A binder for this site on bacterial acylphosphatase has to satisfy two kinds of chemistry at once. A helix on the target exposes aromatic and aliphatic side chains, while the loop leading into it presents polar backbone groups, and charged residues lie around both. Covering the nonpolar surface also displaces water from its polar neighbors, which then need new partners.

The target sequence is: MKQYHIIVSGIVQGVGFRYFTLLTAKDYDIHGWVRNLVNGDVEIVAQGTEEALDHFLGKIRIGPKYSRINHVEVNTQVATEYKNFTIK

The starting design, a 90-residue helical minibinder, is: SSSQQLQSNAERLRNDIKQALREMEQRDELSEADRRRYRQMFRRFSPIFQRIFQEARQQSRQQGNQGGGDLDDLVEQLFSLFDRFLDLIG

Predicted complex (target, then binder):
Amino acid sequence: MKQYHIIVSGIVQGVGFRYFTLLTAKDYDIHGWVRNLVNGDVEIVAQGTEEALDHFLGKIRIGPKYSRINHVEVNTQVATEYKNFTIK
Amino acid sequence: SSSQQLQSNAERLRNDIKQALREMEQRDELSEADRRRYRQMFRRFSPIFQRIFQEARQQSRQQGNQGGGDLDDLVEQLFSLFDRFLDLIG
């Protein structure tokens, strides 16, 4: 069980990114949350198995059709308990 | 066919969300009662889209399809509409 803190930069707000992330997280049994940041980035905390997180990150790096992803920063965190995946 | 039904369901959902967005955008300010009503609509829309998305992915994997065409476009439109809906309801 691992936990990542993820910052996605680019054209990532107003393009369905948060909902794309929610559905992708449910597909791979990822727990945590996603939110828009004031600076235009999207912030994600994702918890799951290493294999599930690799699949999840693969989808996040693609994003929904109208997004343009310039950078994805990933940092490992100490895992905390999450029961679901939510949009903040 | 099941593919035609899936596309029809996606088109219907898109139209419902677009109608709700039009209503919200015609108002300068939403009351708390309005926000509660639209949040309830979102909670009804979300599981429907989740099923559409899951089924669309399943069909794409079975066919090895690179060009899902109208359904892929509808799914991408639904992602964008939901994000805008969330922004408006707070």
């Amino acid at each position: 069980m691992k936990q990542y803190h993820i910052i996605v930069s680019g054209i990532v707000q107003g393009v369905g990114f948060r909902y794309f992330t929610l559905l992708t997280a449910k597909d791979y049994d990822i727990h945590g949350w996603v939110r828009n940041l004031v600076n235009g980035d999207v912030e994600i905390v994702a918890q799951g198995t290493e294999e599930a997180l690799d699949h999840f990150l693969g989808k996040i790096r693609i994003g929904p059709k109208y997004s343009r992803i310039n950078h994805v920063e990933v940092n490992t965190q100490v895992a905390t308990e999450y029961k679901n995946f939510t949009i903040k | 066919s099941s593919s035609q039904q899936l596309q029809s369901n996606a088109e219907r959902l898109r139209n419902d969300i677009k109608q709700a967005l039009r209503e919200m955008e015609q108002r300068d300010e939403l009351s708390e009662a309005d926000r509660r009503r639209y949040r309830q609509m979102f909670r009804r829309f979300s599981p429907i889209f989740q099923r559409i998305f899951q089924e669309a992915r399943q069909q794409s994997r079975q066919q090895g399809n690179q060009g899902g065409g109208d359904l892929d476009d509808l799914v991408e439109q639904l992602f964008s509409l939901f994000d805008r809906f969330l922004d408006l309801i707070g």

All structures and binding effects described here are predicted by computation, not measured in a laboratory. The binder meets the target with its second and third helices. Each mutant is built on and compared with the baseline, the best design so far, and every edit is to the binder.

The first mutant combines Q50V and F53W in helix 2 with L86V in helix 3. Q50 and F53 both rest on target L23, and L86 on target I87. The combination is disfavored by the calculation and is dropped. No reliable bound arrangement emerges, so contacts cannot show which edit is responsible.

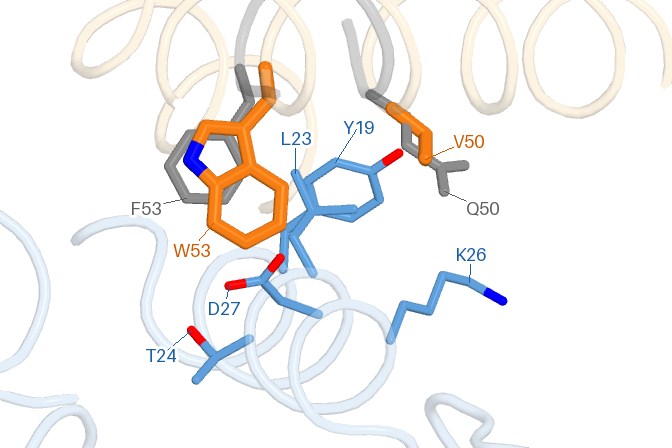
F53W and Q50V near target Y19, L23, T24, K26 and D27, with old side chains gray, new ones orange and target residues blue. Each close-up shows one of several predicted models, with close polar atoms joined by dashes; the discussion ignores those that don't recur across predictions.

The next mutant joins F49L and F53W in helix 2 with S80I in helix 3. F49 lies against target Y19 and L23, F53 against L23, and S80 only grazes the target loop from G14 to G16. This is a better predicted binder and becomes the baseline. L49 keeps to target Y19, W53 spans target L23, T24 and D27, and I80 reaches target V15 and Y66. The larger side chains at 53 and 80 may bury more surface, though the edits cannot be credited separately.

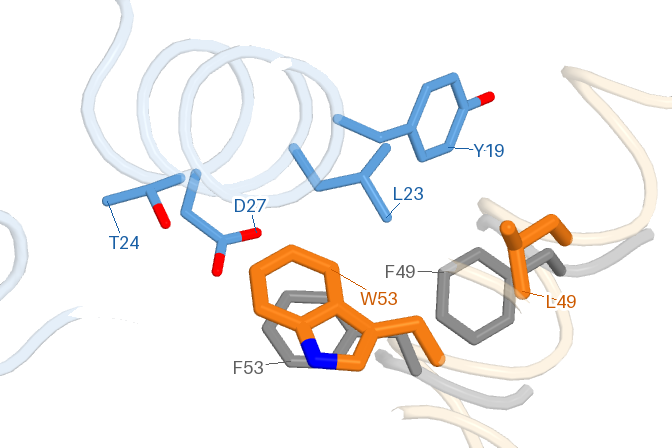
F53W and F49L beside target Y19, L23, T24 and D27.

F82M replaces a helix 3 ring that leans on target Y19. The edit is predicted to boost binding and is kept. M82 still touches Y19, while binder D73 gains a hydrogen bond to target Y66 and W53 and I80 give up some packing. A flexible methionine may fit around the tyrosine more easily than a rigid ring does.

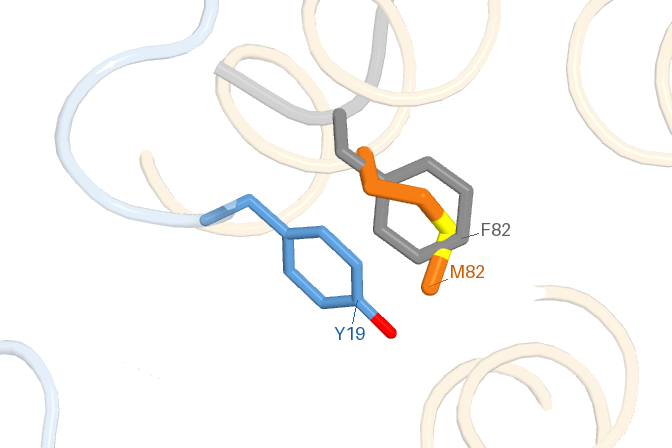
F82M beside target Y19.

D73N removes the charge from a helix 3 residue that forms a salt bridge with target K65 and a hydrogen bond with target Y66. Predicted binding is essentially unchanged, and D73 stays. N73 hydrogen bonds to K65, which suggests that a neutral polar partner can stand in for the ion pair.

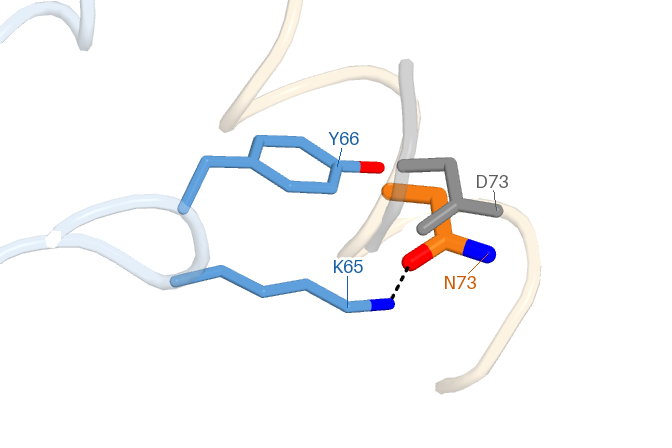
D73N beside target K65 and Y66.

F42A in helix 2 is tried with I80H and D87M in helix 3. F42 contacts target Y19, I80 contacts target V15, and D87 pairs with the charge of target R18. The mutant is far inferior by the score and is discarded. Its placement on the target is too uncertain to interpret. Loss of nonpolar contact and loss of a salt bridge are both plausible causes.

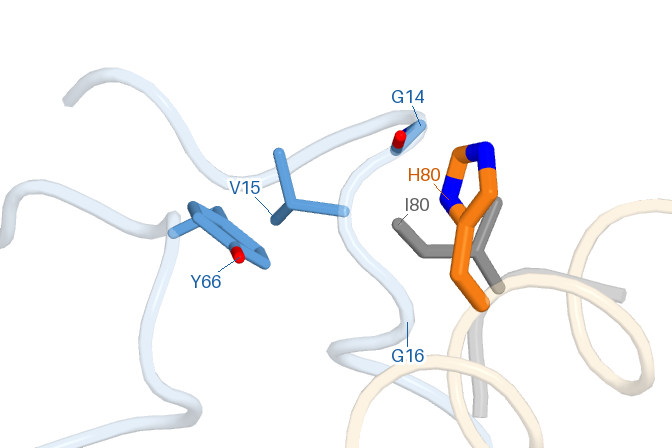
I80H near target G14, V15, G16 and Y66.

Another mutant carries F42G, G69N and I80A. F42 and I80 touch target Y19 and V15 respectively, while G69 sits in a loop without lasting target contact. The calculation disfavors the set, so the baseline stands. G42 loses Y19, although A80 still reaches V15, and binder W53 parts from target F20. Smaller side chains probably bury less surface, and glycine may also loosen helix 2.

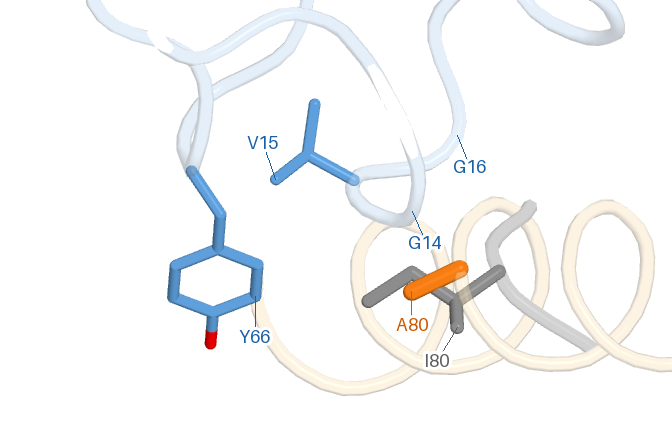
I80A near target G14, V15, G16 and Y66.

L86V, now alone, shortens the helix 3 side chain that meets target I87. It is favored by the calculation and carried forward. V86 meets the same residue, so the contacts do not explain the gain. An edit from a losing combination can evidently help in another setting.

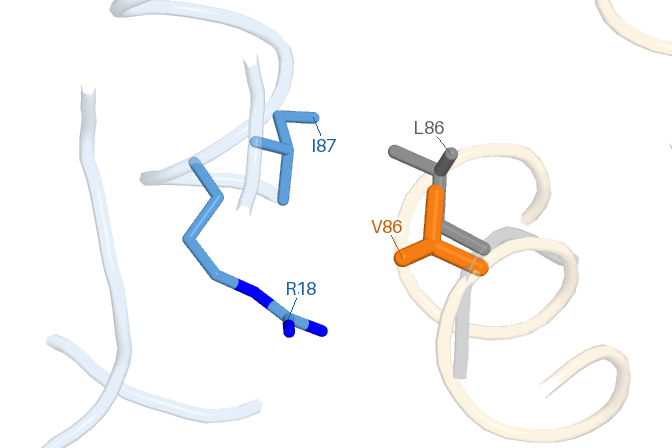
L86V beside target R18 and I87.

W53M exchanges the helix 2 indole lying across target F20 and L23 for a slender chain. The result is a much poorer predicted binder, and tryptophan stays. M53 reaches only L23, and binder D83 loses hydrogen bonds to the backbone of target F17 and R18. The broad ring probably covers this face of the target helix in a way methionine cannot.

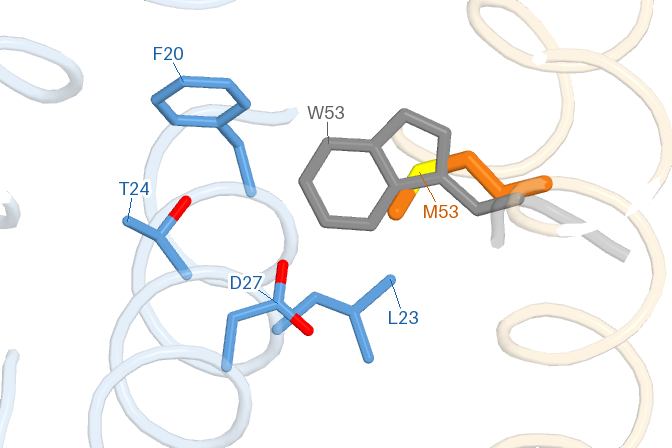
W53M near target F20, L23, T24 and D27.

S46Q and Q50V in helix 2 come together with E76Y in helix 3. S46 touches and hydrogen bonds to target Y19, and Q50 lies along target L23 and K26. E76 covers target P64, K65 and Y66 and hydrogen bonds to the K65 backbone. These edits are predicted to diminish binding and are not adopted. Q46 retains a hydrogen bond to Y19 and Y76 covers the same loop without the backbone bond, but V50 scarcely reaches L23. Reduced contact at position 50 is one possible cause.

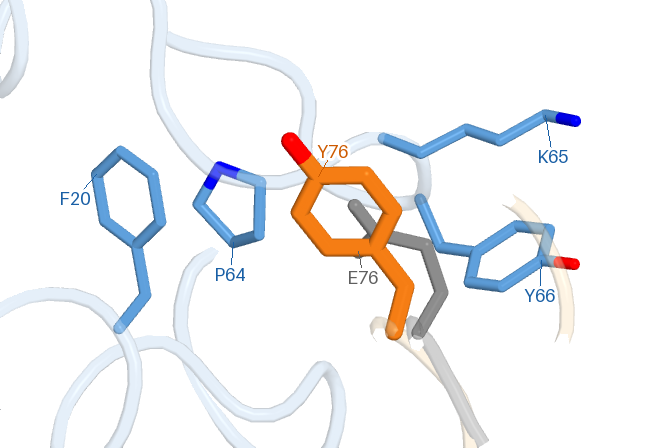
E76Y near target F20, P64, K65 and Y66.

W53T, M82W and D83T alter both contacting helices. W53 covers target F20 and L23, and M82 touches target Y19. D83 nestles against target G16, hydrogen bonds to the backbone of target F17, R18 and Y19, and forms a salt bridge with R18. The calculation strongly disfavors this mutant, which is set aside. No dependable complex is modelled. A carboxylate suits the exposed backbone NH groups at the start of a helix, so losing D83 may be costly, but so may shrinking 53 or crowding 82.

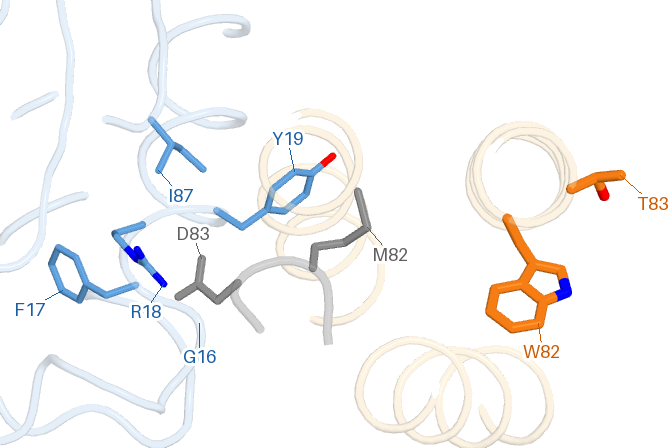
D83T and M82W laid onto the earlier design's pose, near target G16, F17, R18, Y19 and I87.

I17V trims a residue in the binder's first helix that has no persistent target contact. The mutant is level with the baseline by the score and is not retained. V17 likewise makes no lasting contact. Binder D83 loses the same backbone hydrogen bonds as it does with W53M, which suggests that those losses alone do not explain the earlier penalty.

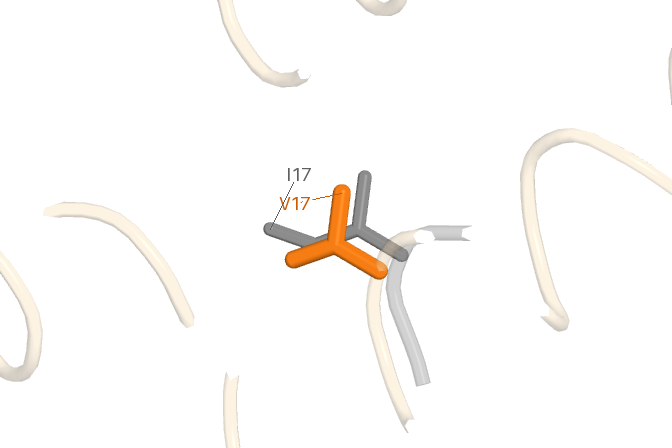
I17V, with no target residue close enough to be drawn.

The next set is W53F, E76Q and D83A. W53 lies on target F20 and L23, E76 on the target loop from P64 to Y66, and D83 against target R18 and the surrounding backbone. Predicted binding diminishes sharply, and the baseline is unchanged. The model finds no trustworthy bound position. Alanine cannot replace the polar bonds of aspartate, but both mutants that remove D83 also remove W53, so its own contribution remains an inference.

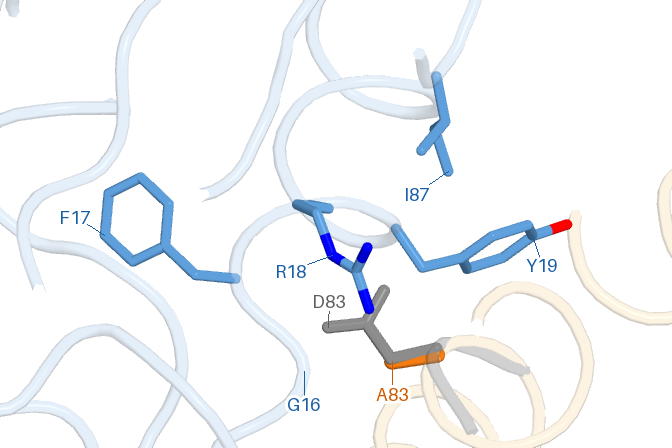
D83A laid onto the earlier design's pose, near target G16, F17, R18, Y19 and I87.

Q50A, R57Q and I80A each shorten a side chain. Q50 contacts target L23 and K26, R57 in helix 2 forms a salt bridge with target D27, and I80 contacts target V15. This mutant is a far poorer predicted binder and is dropped. A50 merely brushes L23, Q57 has no stable partner, and A80 only skims target G16. Several separate losses probably add up.

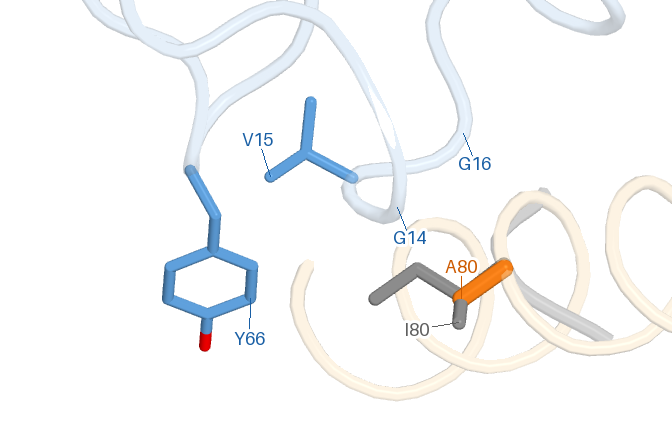
I80A beside target G14, V15, G16 and Y66.

W53R is combined with F79M and V86I. W53 covers target F20 and L23, F79 in helix 3 sits among target G16, Y19, F20 and L23, and V86 meets target I87. The mutant is inferior by the score and goes no further. R53 trades F20 for a salt bridge with target D27, M79 loses G16, and I86 keeps its partner. The new ion pair apparently does not make up for the other changes.

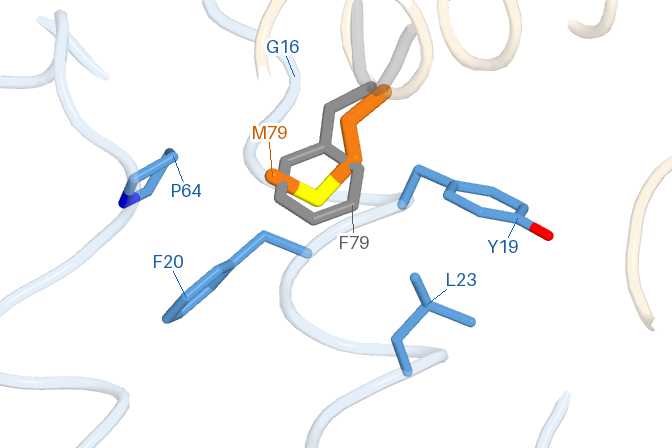
F79M among target G16, Y19, F20, L23 and P64.

S46Q and E76Y return, this time with F79L. S46 bonds to target Y19, E76 lies along target P64 to Y66, and F79 touches target G16, Y19, F20 and L23. The calculation favors this combination, and all three edits enter the baseline. Q46 hydrogen bonds to Y19, Y76 covers the loop, and L79 keeps Y19 and F20, while binder W53 gains a hydrogen bond to target D27. The smaller leucine may let its neighbors settle, but this set differs from the earlier one in lacking Q50V as well.

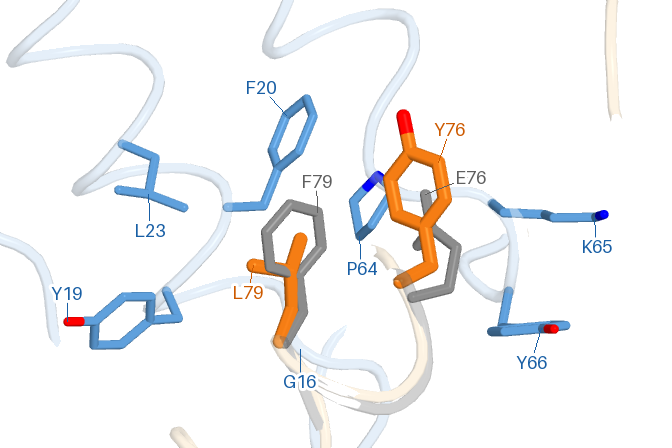
F79L and E76Y near target G16, Y19, F20, L23, P64, K65 and Y66.

Q50V is then made alone, where glutamine lies along target L23 and K26. It is predicted to diminish binding, so Q50 remains. V50 touches both residues, but binder V86 loses target I87. A beta-branched residue may suit this helix poorly or shift the docking. All three mutants containing Q50V are disfavored, consistent with this edit contributing each time.

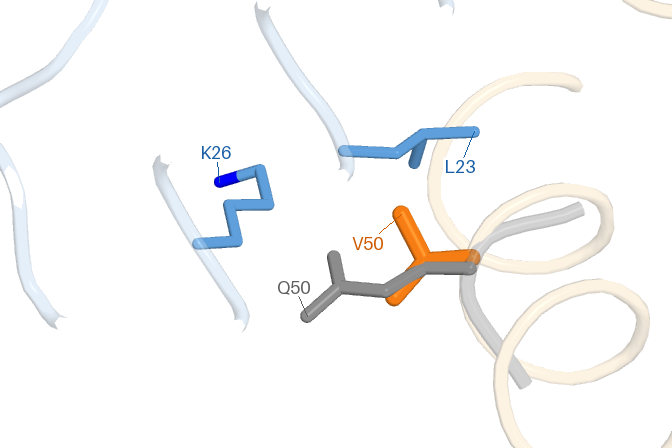
Q50V beside target L23 and K26.

E29R, Q40R and F42E redistribute charge. E29 in a loop and Q40 in helix 2 have no regular target partner, whereas F42 rests on target Y19. The calculation shows no clear preference, and the baseline is kept. Neither arginine engages the target, E42 hydrogen bonds to Y19, and binder R57 loses its salt bridge with target D27. Tyrosine offers both a ring and a hydroxyl, so a polar contact may substitute for a nonpolar one.

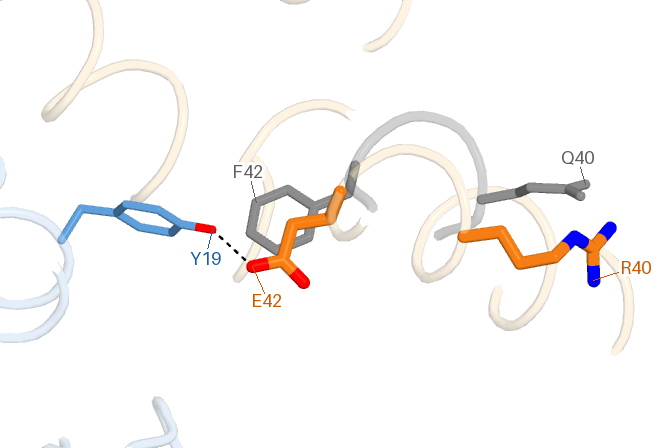
F42E and Q40R, shown with target Y19.

G90Q adds a side chain at the binder's C terminus, where glycine makes no sustained target contact. Predicted binding stays about the same, and the edit is not kept. Q90 only grazes target I87 and K88, probably too lightly to matter.

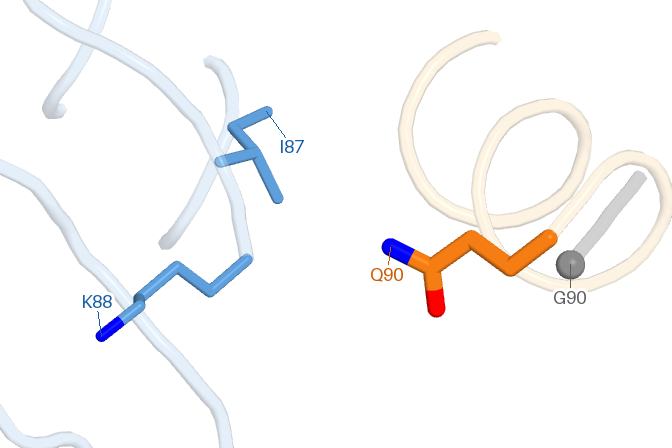
G90Q near target I87 and K88.

The best design carries S46Q, F49L, F53W, E76Y, F79L, S80I, F82M and L86V. It is a far better predicted binder than the starting design, and its interface is modelled with confidence.

Its sequence is: SSSQQLQSNAERLRNDIKQALREMEQRDELSEADRRRYRQMFRRFQPILQRIWQEARQQSRQQGNQGGGDLDDLVYQLLILMDRFVDLIG

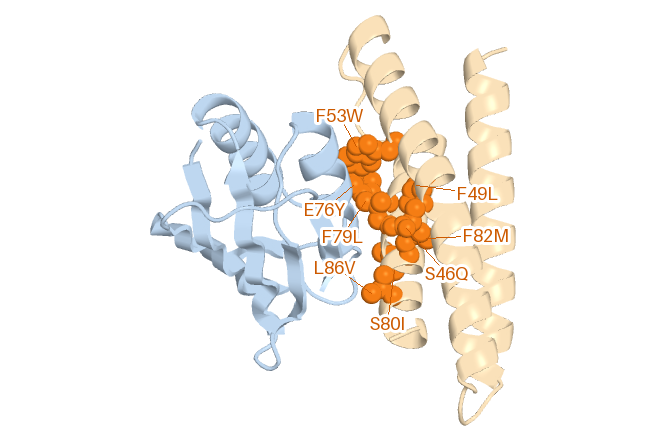
The whole final complex, with the target pale blue, the binder pale orange and side chains that differ from the start as orange spheres.

The predictions favor a binder that covers target Y19, F20 and L23 with well-fitted side chains. The clearest preference is for tryptophan at binder position 53, where it can span F20 and L23 and hydrogen bond to target D27. Around target Y19, methionine is preferred to phenylalanine at 82, while leucines at 49 and 79 and glutamine at 46 are supported only in combinations. The same caution applies to Y76 and I80, which cover the target's loops. Glutamine is preferred to valine at 50, and valine to leucine at 86.

For the polar part of the site, the favored design holds D83 against the start of the target helix, with D87 also pairing with target R18 and R57 with target D27. Binder position 73 tolerates a neutral amide, and 42 can accept glutamate in the combination tried. The predictions argue against replacing W53 or placing valine at 50 and, less directly, against removing the carboxylate at 83 or cutting contacting side chains back to alanine or glycine.